Engineer: The target is a DUF4358 domain-containing protein from Oscillospiraceae.

Target sequence: MKKLCAFLAAAVVCASMTSCGNQKDLTVDVNAMAKDLAEKVTYQDQIAPIDGDMAGMVYDIPEGVDNAVIYMGSGATAEEASVFEAKDEETAKKMKTSAEEHIKKQRDAFESYIPEEVKKLDKAIVEQKGRYVAVCVTDDTENAKKVIDGYLK

Starting minibinder: SILDKLREAFEKFLESIKDGHGEEAADEVVDVLEEALEEGVSAKDIVEVFMEVGEEHPDLIWIAKNYFMQVLIHSDDYEKLAEIFKEVFKQ

Predicted complex (target, then binder):
Amino acid sequence: MKKLCAFLAAAVVCASMTSCGNQKDLTVDVNAMAKDLAEKVTYQDQIAPIDGDMAGMVYDIPEGVDNAVIYMGSGATAEEASVFEAKDEETAKKMKTSAEEHIKKQRDAFESYIPEEVKKLDKAIVEQKGRYVAVCVTDDTENAKKVIDGYLK
Amino acid sequence: SILDKLREAFEKFLESIKDGHGEEAADEVVDVLEEALEEGVSAKDIVEVFMEVGEEHPDLIWIAKNYFMQVLIHSDDYEKLAEIFKEVFKQ
Repeated sequence: MKKLCAFLAAAVVCASMTSCGNQKDLTVDVNAMAKDLAEKVTYQDQIAPIDGDMAGMVYDIPEGVDNAVIYMGSGATAEEASVFEAKDEETAKKMKTSAEEHIKKQRDAFESYIPEEVKKLDKAIVEQKGRYVAVCVTDDTENAKKVIDGYLK
Repeated sequence: SILDKLREAFEKFLESIKDGHGEEAADEVVDVLEEALEEGVSAKDIVEVFMEVGEEHPDLIWIAKNYFMQVLIHSDDYEKLAEIFKEVFKQ
């Protein structure tokens, strides 16, 4: 009886761990992740959160992206830290494409506006893991990658 | 008129961002816009003013959007302003 109960409890734990190892089980606090990207990465500008209802003005956001947290600079830089949570991995792939298009539009605009900013945009981080997408535009790409890897393992 | 004031504020803003100094001018645009809304000016008339001014500087409209994302978060009229700017900047 005790031996059987311990076996069943261990089987449940193993199944849960197996499910947690699947990307569909990845769960991220996107507010915490974006805040850490904004605070633990060095920026030239002062980046601050925008209202989530304005995310559709910054990005072309596919249906099924449930959360968007965007930190942006003043407008004089292209610096940002943005995290998106989609309902599934296919929607996240669409969001990654939209983020790549956003970076391209920023680059095209800044090339004539403040050309020095293009260097940051050429090394912009746009990463997907599971149903999450992270974007970071900064010179401090080493710390940005560390923060992203800490959340999106 | 308040629409003339708004036009002047937005023109000044677009001039200011050419030098990378748009934050204060963006605040002024929002302040005048809030005044126009309080006076009952329609969103359609406001959008037309912004589009008329912006047609002279189509390459700056994308950049202008970046400046307003930070300014709007502090407005008491955020929801109304967001609707107007969504229309202006979806172009």

Analyst: All structures and binding effects here are computed predictions, not measurements.

Engineer: Binder A82, in helix 5, rests against target M54. Should A82L bind worse than the starting design?

Analyst: No, it is predicted to bind better and becomes the current lead. Leucine keeps M54 and reaches target D53, while binder I73 picks up target D51. The larger nonpolar side chain probably fills space that alanine leaves empty.

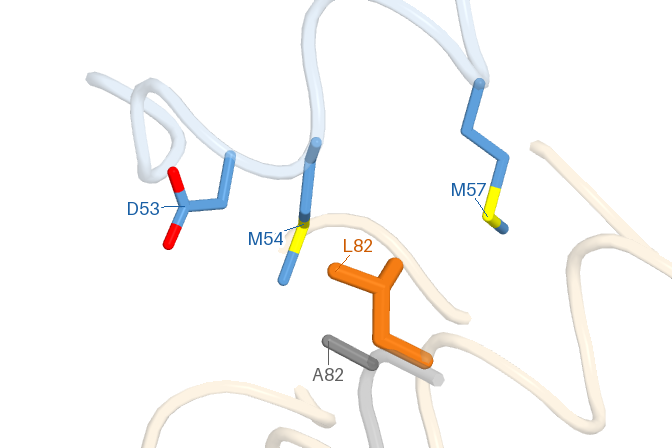
A82L beside target D53, M54 and M57, with the old side chain gray, the new one orange and target residues blue. These views use one predicted model apiece and draw its polar contacts as dashes; only those that persist from model to model count as bonds in the text.

Engineer: Binder I63, in helix 4, nestles against target A109, F110 and Y113. What is expected of I63Y?

Analyst: Much weaker predicted binding, with no reliable bound arrangement. This hydrophobic site may not accommodate a hydroxyl-bearing ring.

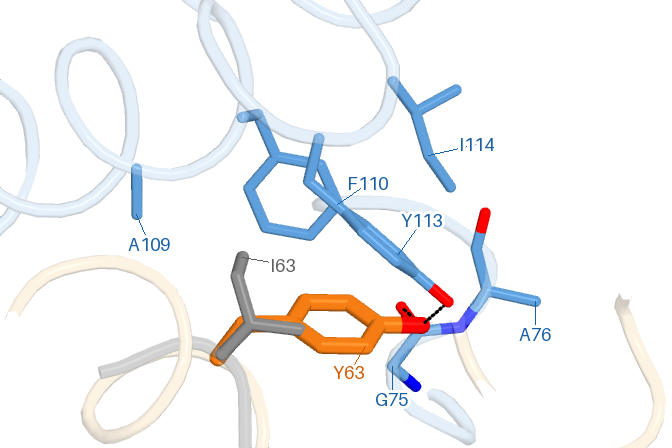
I63Y near target A109, F110 and Y113.

Engineer: Binder Y67, also in helix 4, lies along target S74, G75 and A76 and hydrogen-bonds to target Y113. Does Y67H leave predicted affinity intact?

Analyst: No, it drops sharply. Histidine retains only G75, although binder I17 now leans on Y113. In this candidate, the smaller ring seems to cover the loop poorly.

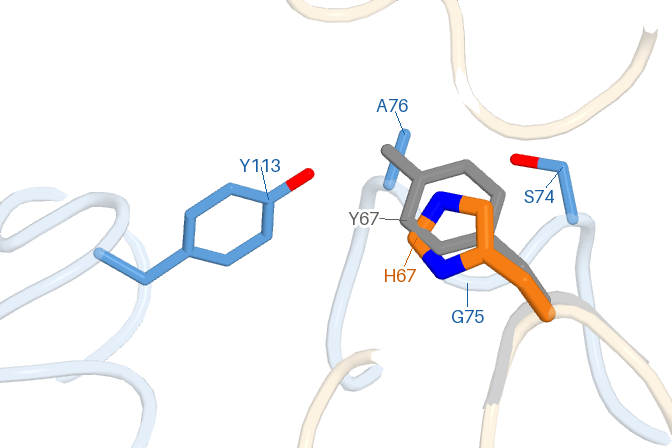
Y67H with target S74, G75, A76 and Y113.

Engineer: Binder Y78, in helix 5, hydrogen-bonds to target D51 and contacts both it and M54. Does Y78V outperform the current lead?

Analyst: No, it is predicted to fall far short, and no convincing complex emerges. Valine lacks tyrosine's reach and hydroxyl, and either loss could matter.

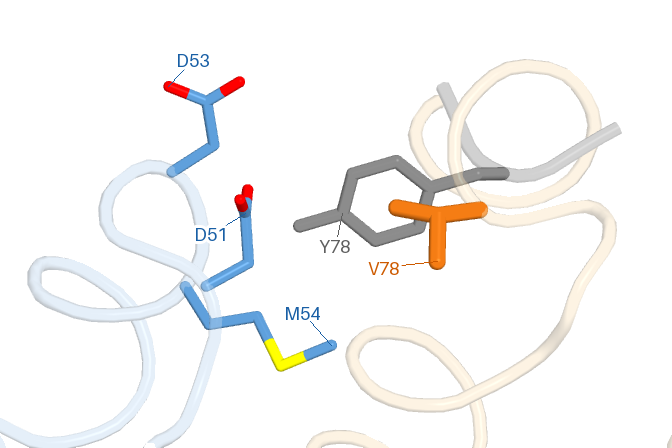
Y78V laid onto the earlier pose, near target D51, D53 and M54.

Engineer: Y67Q, Q70R and Q91R come together. Binder Y67 bridges the target's S74 loop and Y113, Q70 hydrogen-bonds to the backbone of target A48 and M72, and Q91 grazes target K105. Enhancing, neutral or detrimental?

Analyst: Strongly detrimental in the predictions, leaving the binding mode uncertain. Losing the ring or the backbone bonds could explain it, but no substitution is isolated.

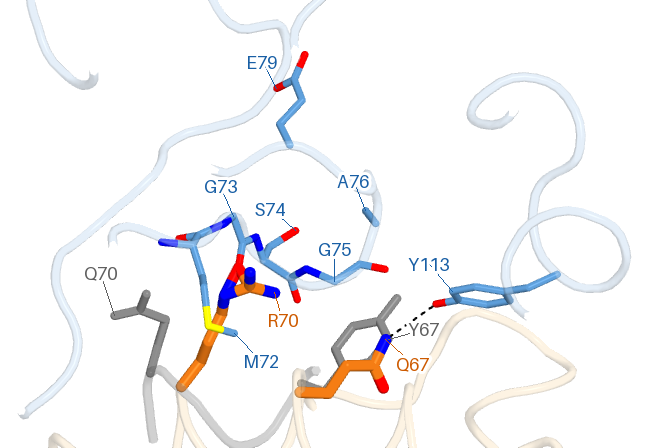
Q70R and Y67Q near target M72, G73, S74, G75, A76 and Y113.

Engineer: Next are Y67H, F68L and I73L, all in helix 4. Binder Y67 has those same contacts, F68 brushes target M54, and I73 touches target D51. Should this bind worse?

Analyst: No, it is expected to bind better, and all three substitutions enter the current lead. H67 now hydrogen-bonds to target Y113 and the backbone of S74 and G75, while lying against G75, A76 and Y113. L68 makes no lasting contact, and L73 meets M54. Binder I17 and G22 engage Y113, though L82 loses target D53 and F85 loses target M57.

Since Y67H alone fares badly, the leucines may help seat the histidine. Their separate contributions are unknown.

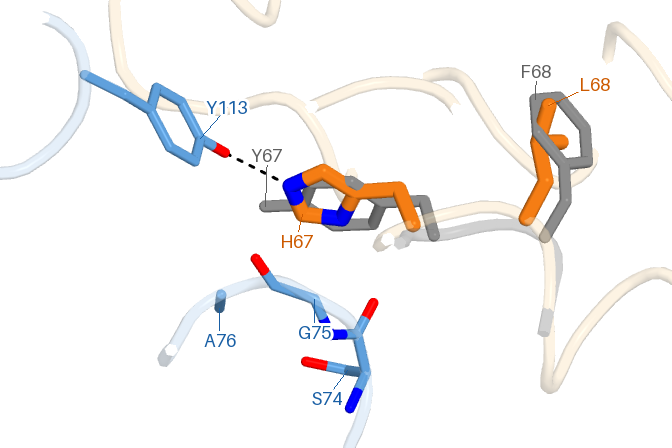
Y67H and F68L with target S74, G75, A76 and Y113.

Engineer: What is the expected outcome of I63A, at the binder position facing target A109, F110 and Y113?

Analyst: Probably greatly diminished binding. Alanine touches target G75 and Y113 instead. Binder W62 trades target K105 and Q106 for V58 and M72, and binder G22 loses its bond to Y113. A methyl group seems too small to hold this region in place.

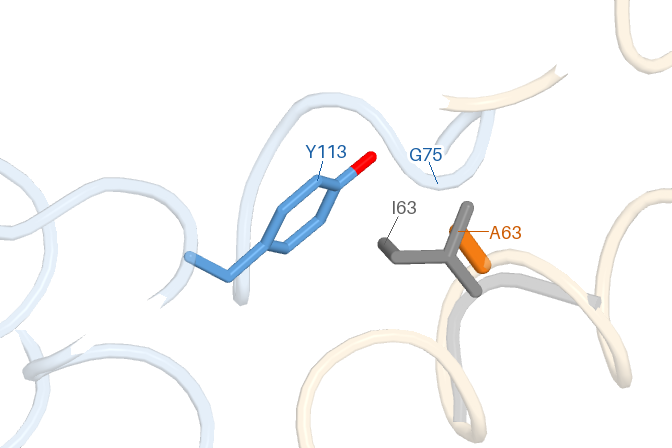
I63A near target G75 and Y113, with the old binder laid onto the new pose.

Engineer: Binder L72, in helix 4, sits against target M54. Does L72I preserve predicted affinity?

Analyst: It actually raises it, so this becomes the current lead. Isoleucine keeps M54, and binder L82 regains target D53. The different branching may settle neighboring side chains, though the contacts explain little.

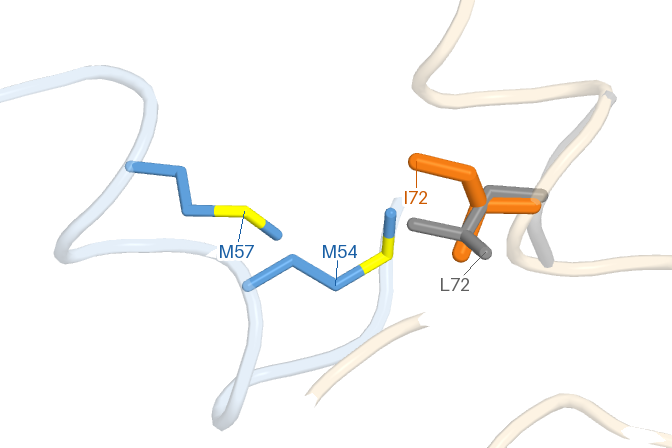
L72I beside target M54 and M57.

Engineer: Does G20M with G22Y and Q70L outperform the current lead? Binder G20, in a loop, skims target Y113 and I114. The backbone of G22 bonds to Y113, and Q70 bonds to the backbone of target A48 and M72.

Analyst: No, predicted binding is far poorer, without a dependable pose. Leucine cannot make glutamine's side-chain hydrogen bonds, and bulk replacing the glycines may crowd Y113. Either could be responsible.

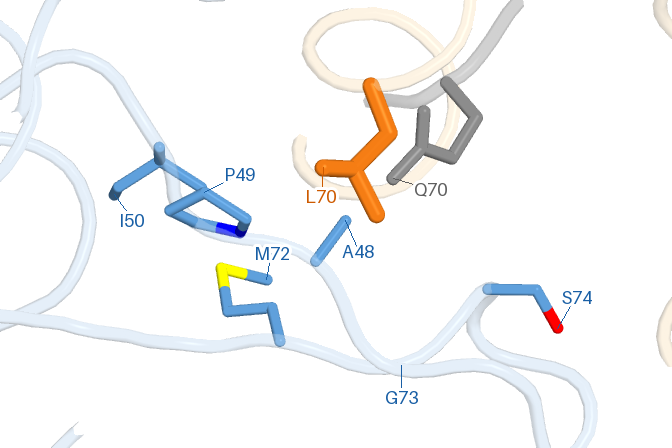
Q70L among target A48, P49, I50, M72, G73 and S74.

Engineer: How would you classify E55K, Q70R and F85L together? Binder E55 has no stable target contact, Q70 holds the same backbone groups, and F85 lightly touches target M57.

Analyst: As highly detrimental to computed binding. K55 stays uninvolved and L85 rests on M57. R70 bonds to the backbone of target G73 and contacts M72, S74 and G75. The binder shifts, with W62 losing target K105 and Q106, and I63 losing A109. Arginine's length could drive that, but it isn't tested alone.

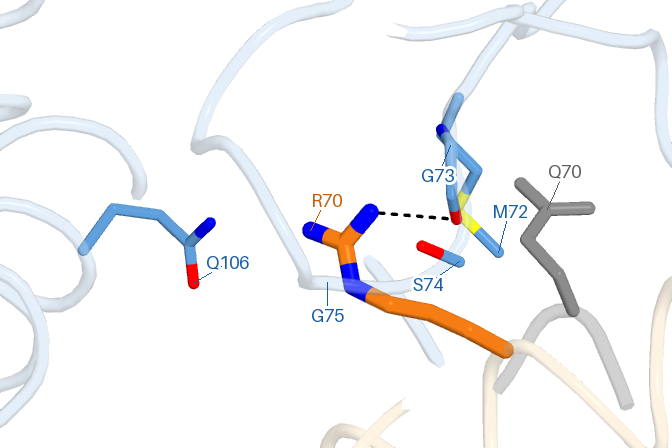
Q70R near target M72, G73, S74 and G75, with the old binder laid onto the new pose.

Engineer: Binder D27, in helix 2, has no persistent target contact. Should D27F bind worse?

Analyst: No, the prediction is about the same, and the current lead stays. Binder E23 gains target S74 and binder K65 leans on target M57, but phenylalanine itself appears too distant to contribute.

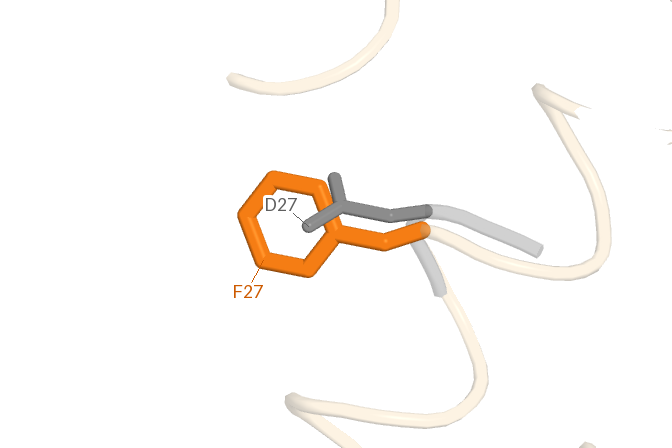
D27F, with no target residue close enough to draw.

Engineer: Binder L82 now covers target D53, M54 and M57. What should we expect from L82R?

Analyst: Much weaker predicted binding, and no trustworthy placement. Despite the nearby aspartate, a charged group probably suits the methionines poorly.

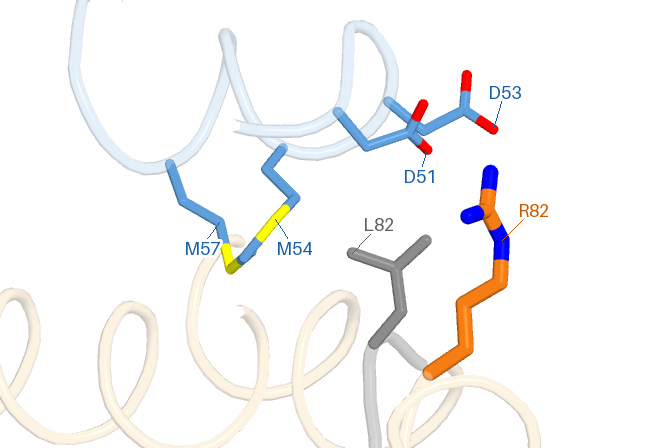
L82R laid onto the earlier pose, near target D51, D53, M54 and M57.

Engineer: Binder W62, in helix 4, touches target K105 and A109 and hydrogen-bonds to Q106. Does W62Q leave affinity intact?

Analyst: Yes, predicted affinity is roughly unchanged, though the current lead keeps tryptophan. Glutamine preserves the Q106 bond and the A109 contact, suggesting the large ring is dispensable.

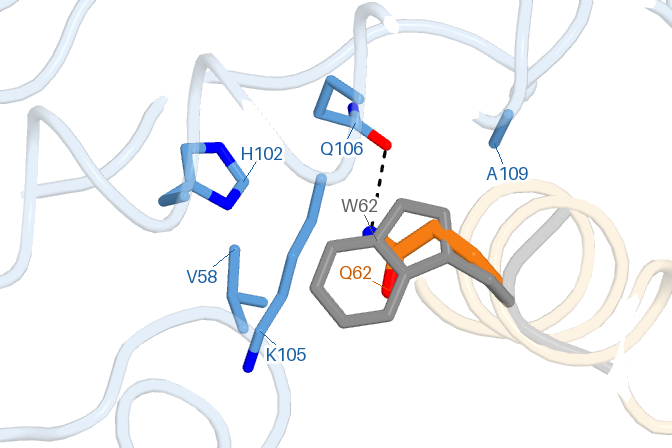
W62Q near target K105, Q106 and A109.

Engineer: Does K44S with M69I and K90N outperform the current lead? Neither binder lysine steadily touches the target, while M69, in helix 4, sits among target M54, M57, V58 and M72.

Analyst: No, it is predicted to underperform. S44 and N90 remain uninvolved, and I69 exchanges V58 for target I50. Branched isoleucine may fit less deeply than flexible methionine, although removing two positive charges could also matter.

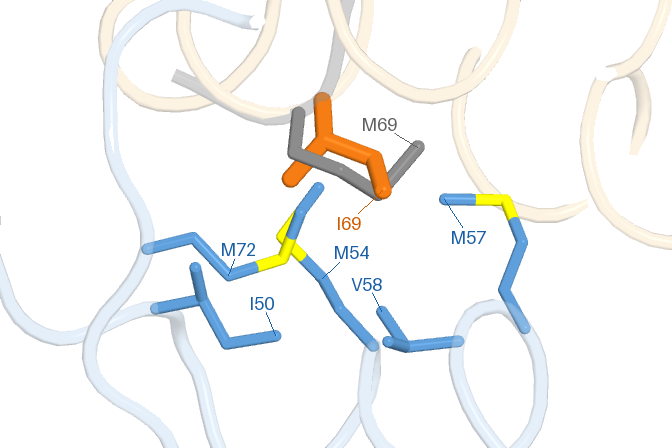
M69I among target I50, M54, M57, V58 and M72.

Engineer: Are G22A, M69I and Q70R together enhancing, neutral or detrimental? Binder G22 bonds to target Y113, M69 fills the methionine cluster, and Q70 bonds to the backbone of target A48 and M72.

Analyst: Severely detrimental, by prediction. A22 loses Y113, binder H67 stops resting on it, and I69 again trades target V58 for I50. R70 bonds to the backbone of target Q46, M72 and G73 but abandons A48. The new bonds apparently don't compensate, and the blame cannot be divided.

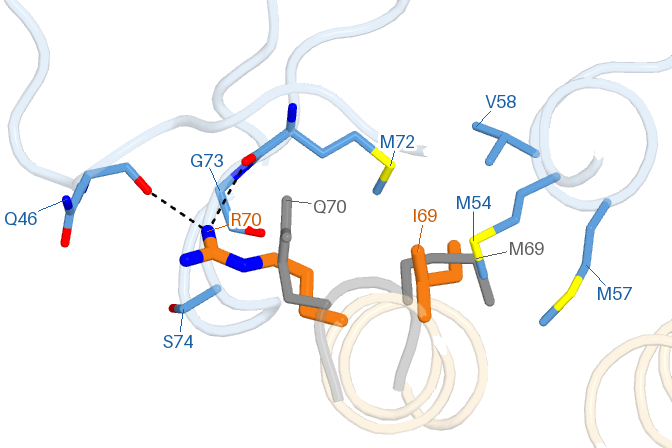
M69I and Q70R near target Q46, M54, M57, V58, M72 and G73.

Engineer: Should I63M bind worse, given binder I63's place against target A109, F110 and Y113?

Analyst: Yes, far worse in the predictions, with no credible docked structure. Methionine is hydrophobic and similar in size, so the site probably prefers isoleucine's compact, branched shape.

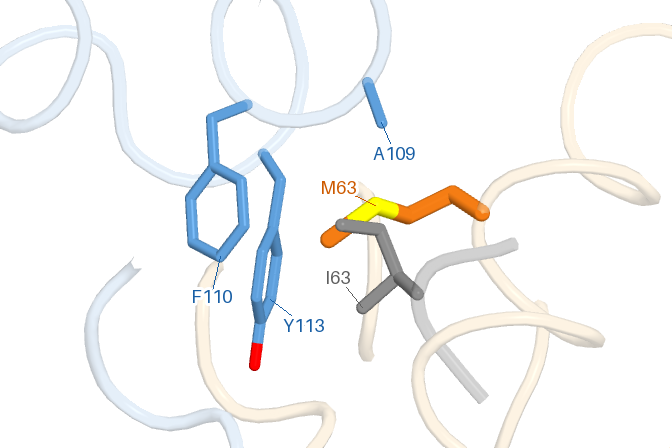
I63M beside target A109, F110 and Y113.

Engineer: Which design comes out best overall?

Analyst: The one carrying Y67H, F68L, L72I, I73L and A82L. It is predicted to bind far better than the start, with a confidently modelled interface.

Final sequence: SILDKLREAFEKFLESIKDGHGEEAADEVVDVLEEALEEGVSAKDIVEVFMEVGEEHPDLIWIAKNHLMQVILHSDDYEKLLEIFKEVFKQ

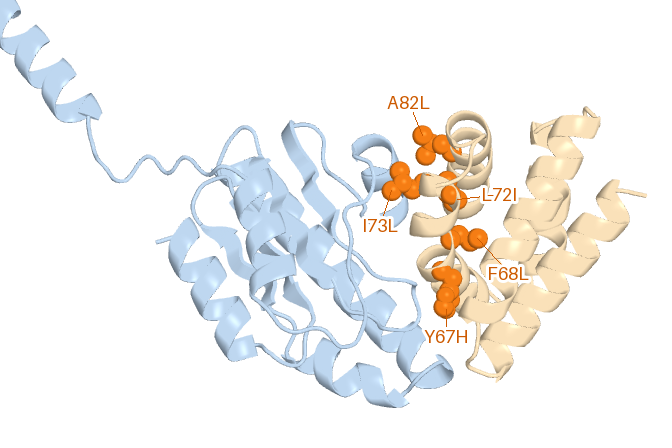
The final complex, with the target pale blue, the binder pale orange and side chains differing from the start as orange spheres.

Engineer: What does this target want from a binder?

Analyst: The predictions favor nonpolar side chains around target M54 and M57, supplied by binder M69, I72, L73 and L82, with Y78 bonding to target D51. Against target A109, F110 and Y113, they favor isoleucine at binder 63 over smaller, aromatic or more flexible replacements.

Polar contacts complete the interface. Binder H67 bonds to the target's S74 loop and Y113, but is favored only alongside L68 and L73. Binder Q70 and G22 look worth keeping, although they are only ever changed in combinations. Binder 62 accepts tryptophan or glutamine, both bonding to target Q106.

The predictions argue against arginine at binder 82, valine at 78 and, less certainly, arginine or leucine at 70 and isoleucine at 69.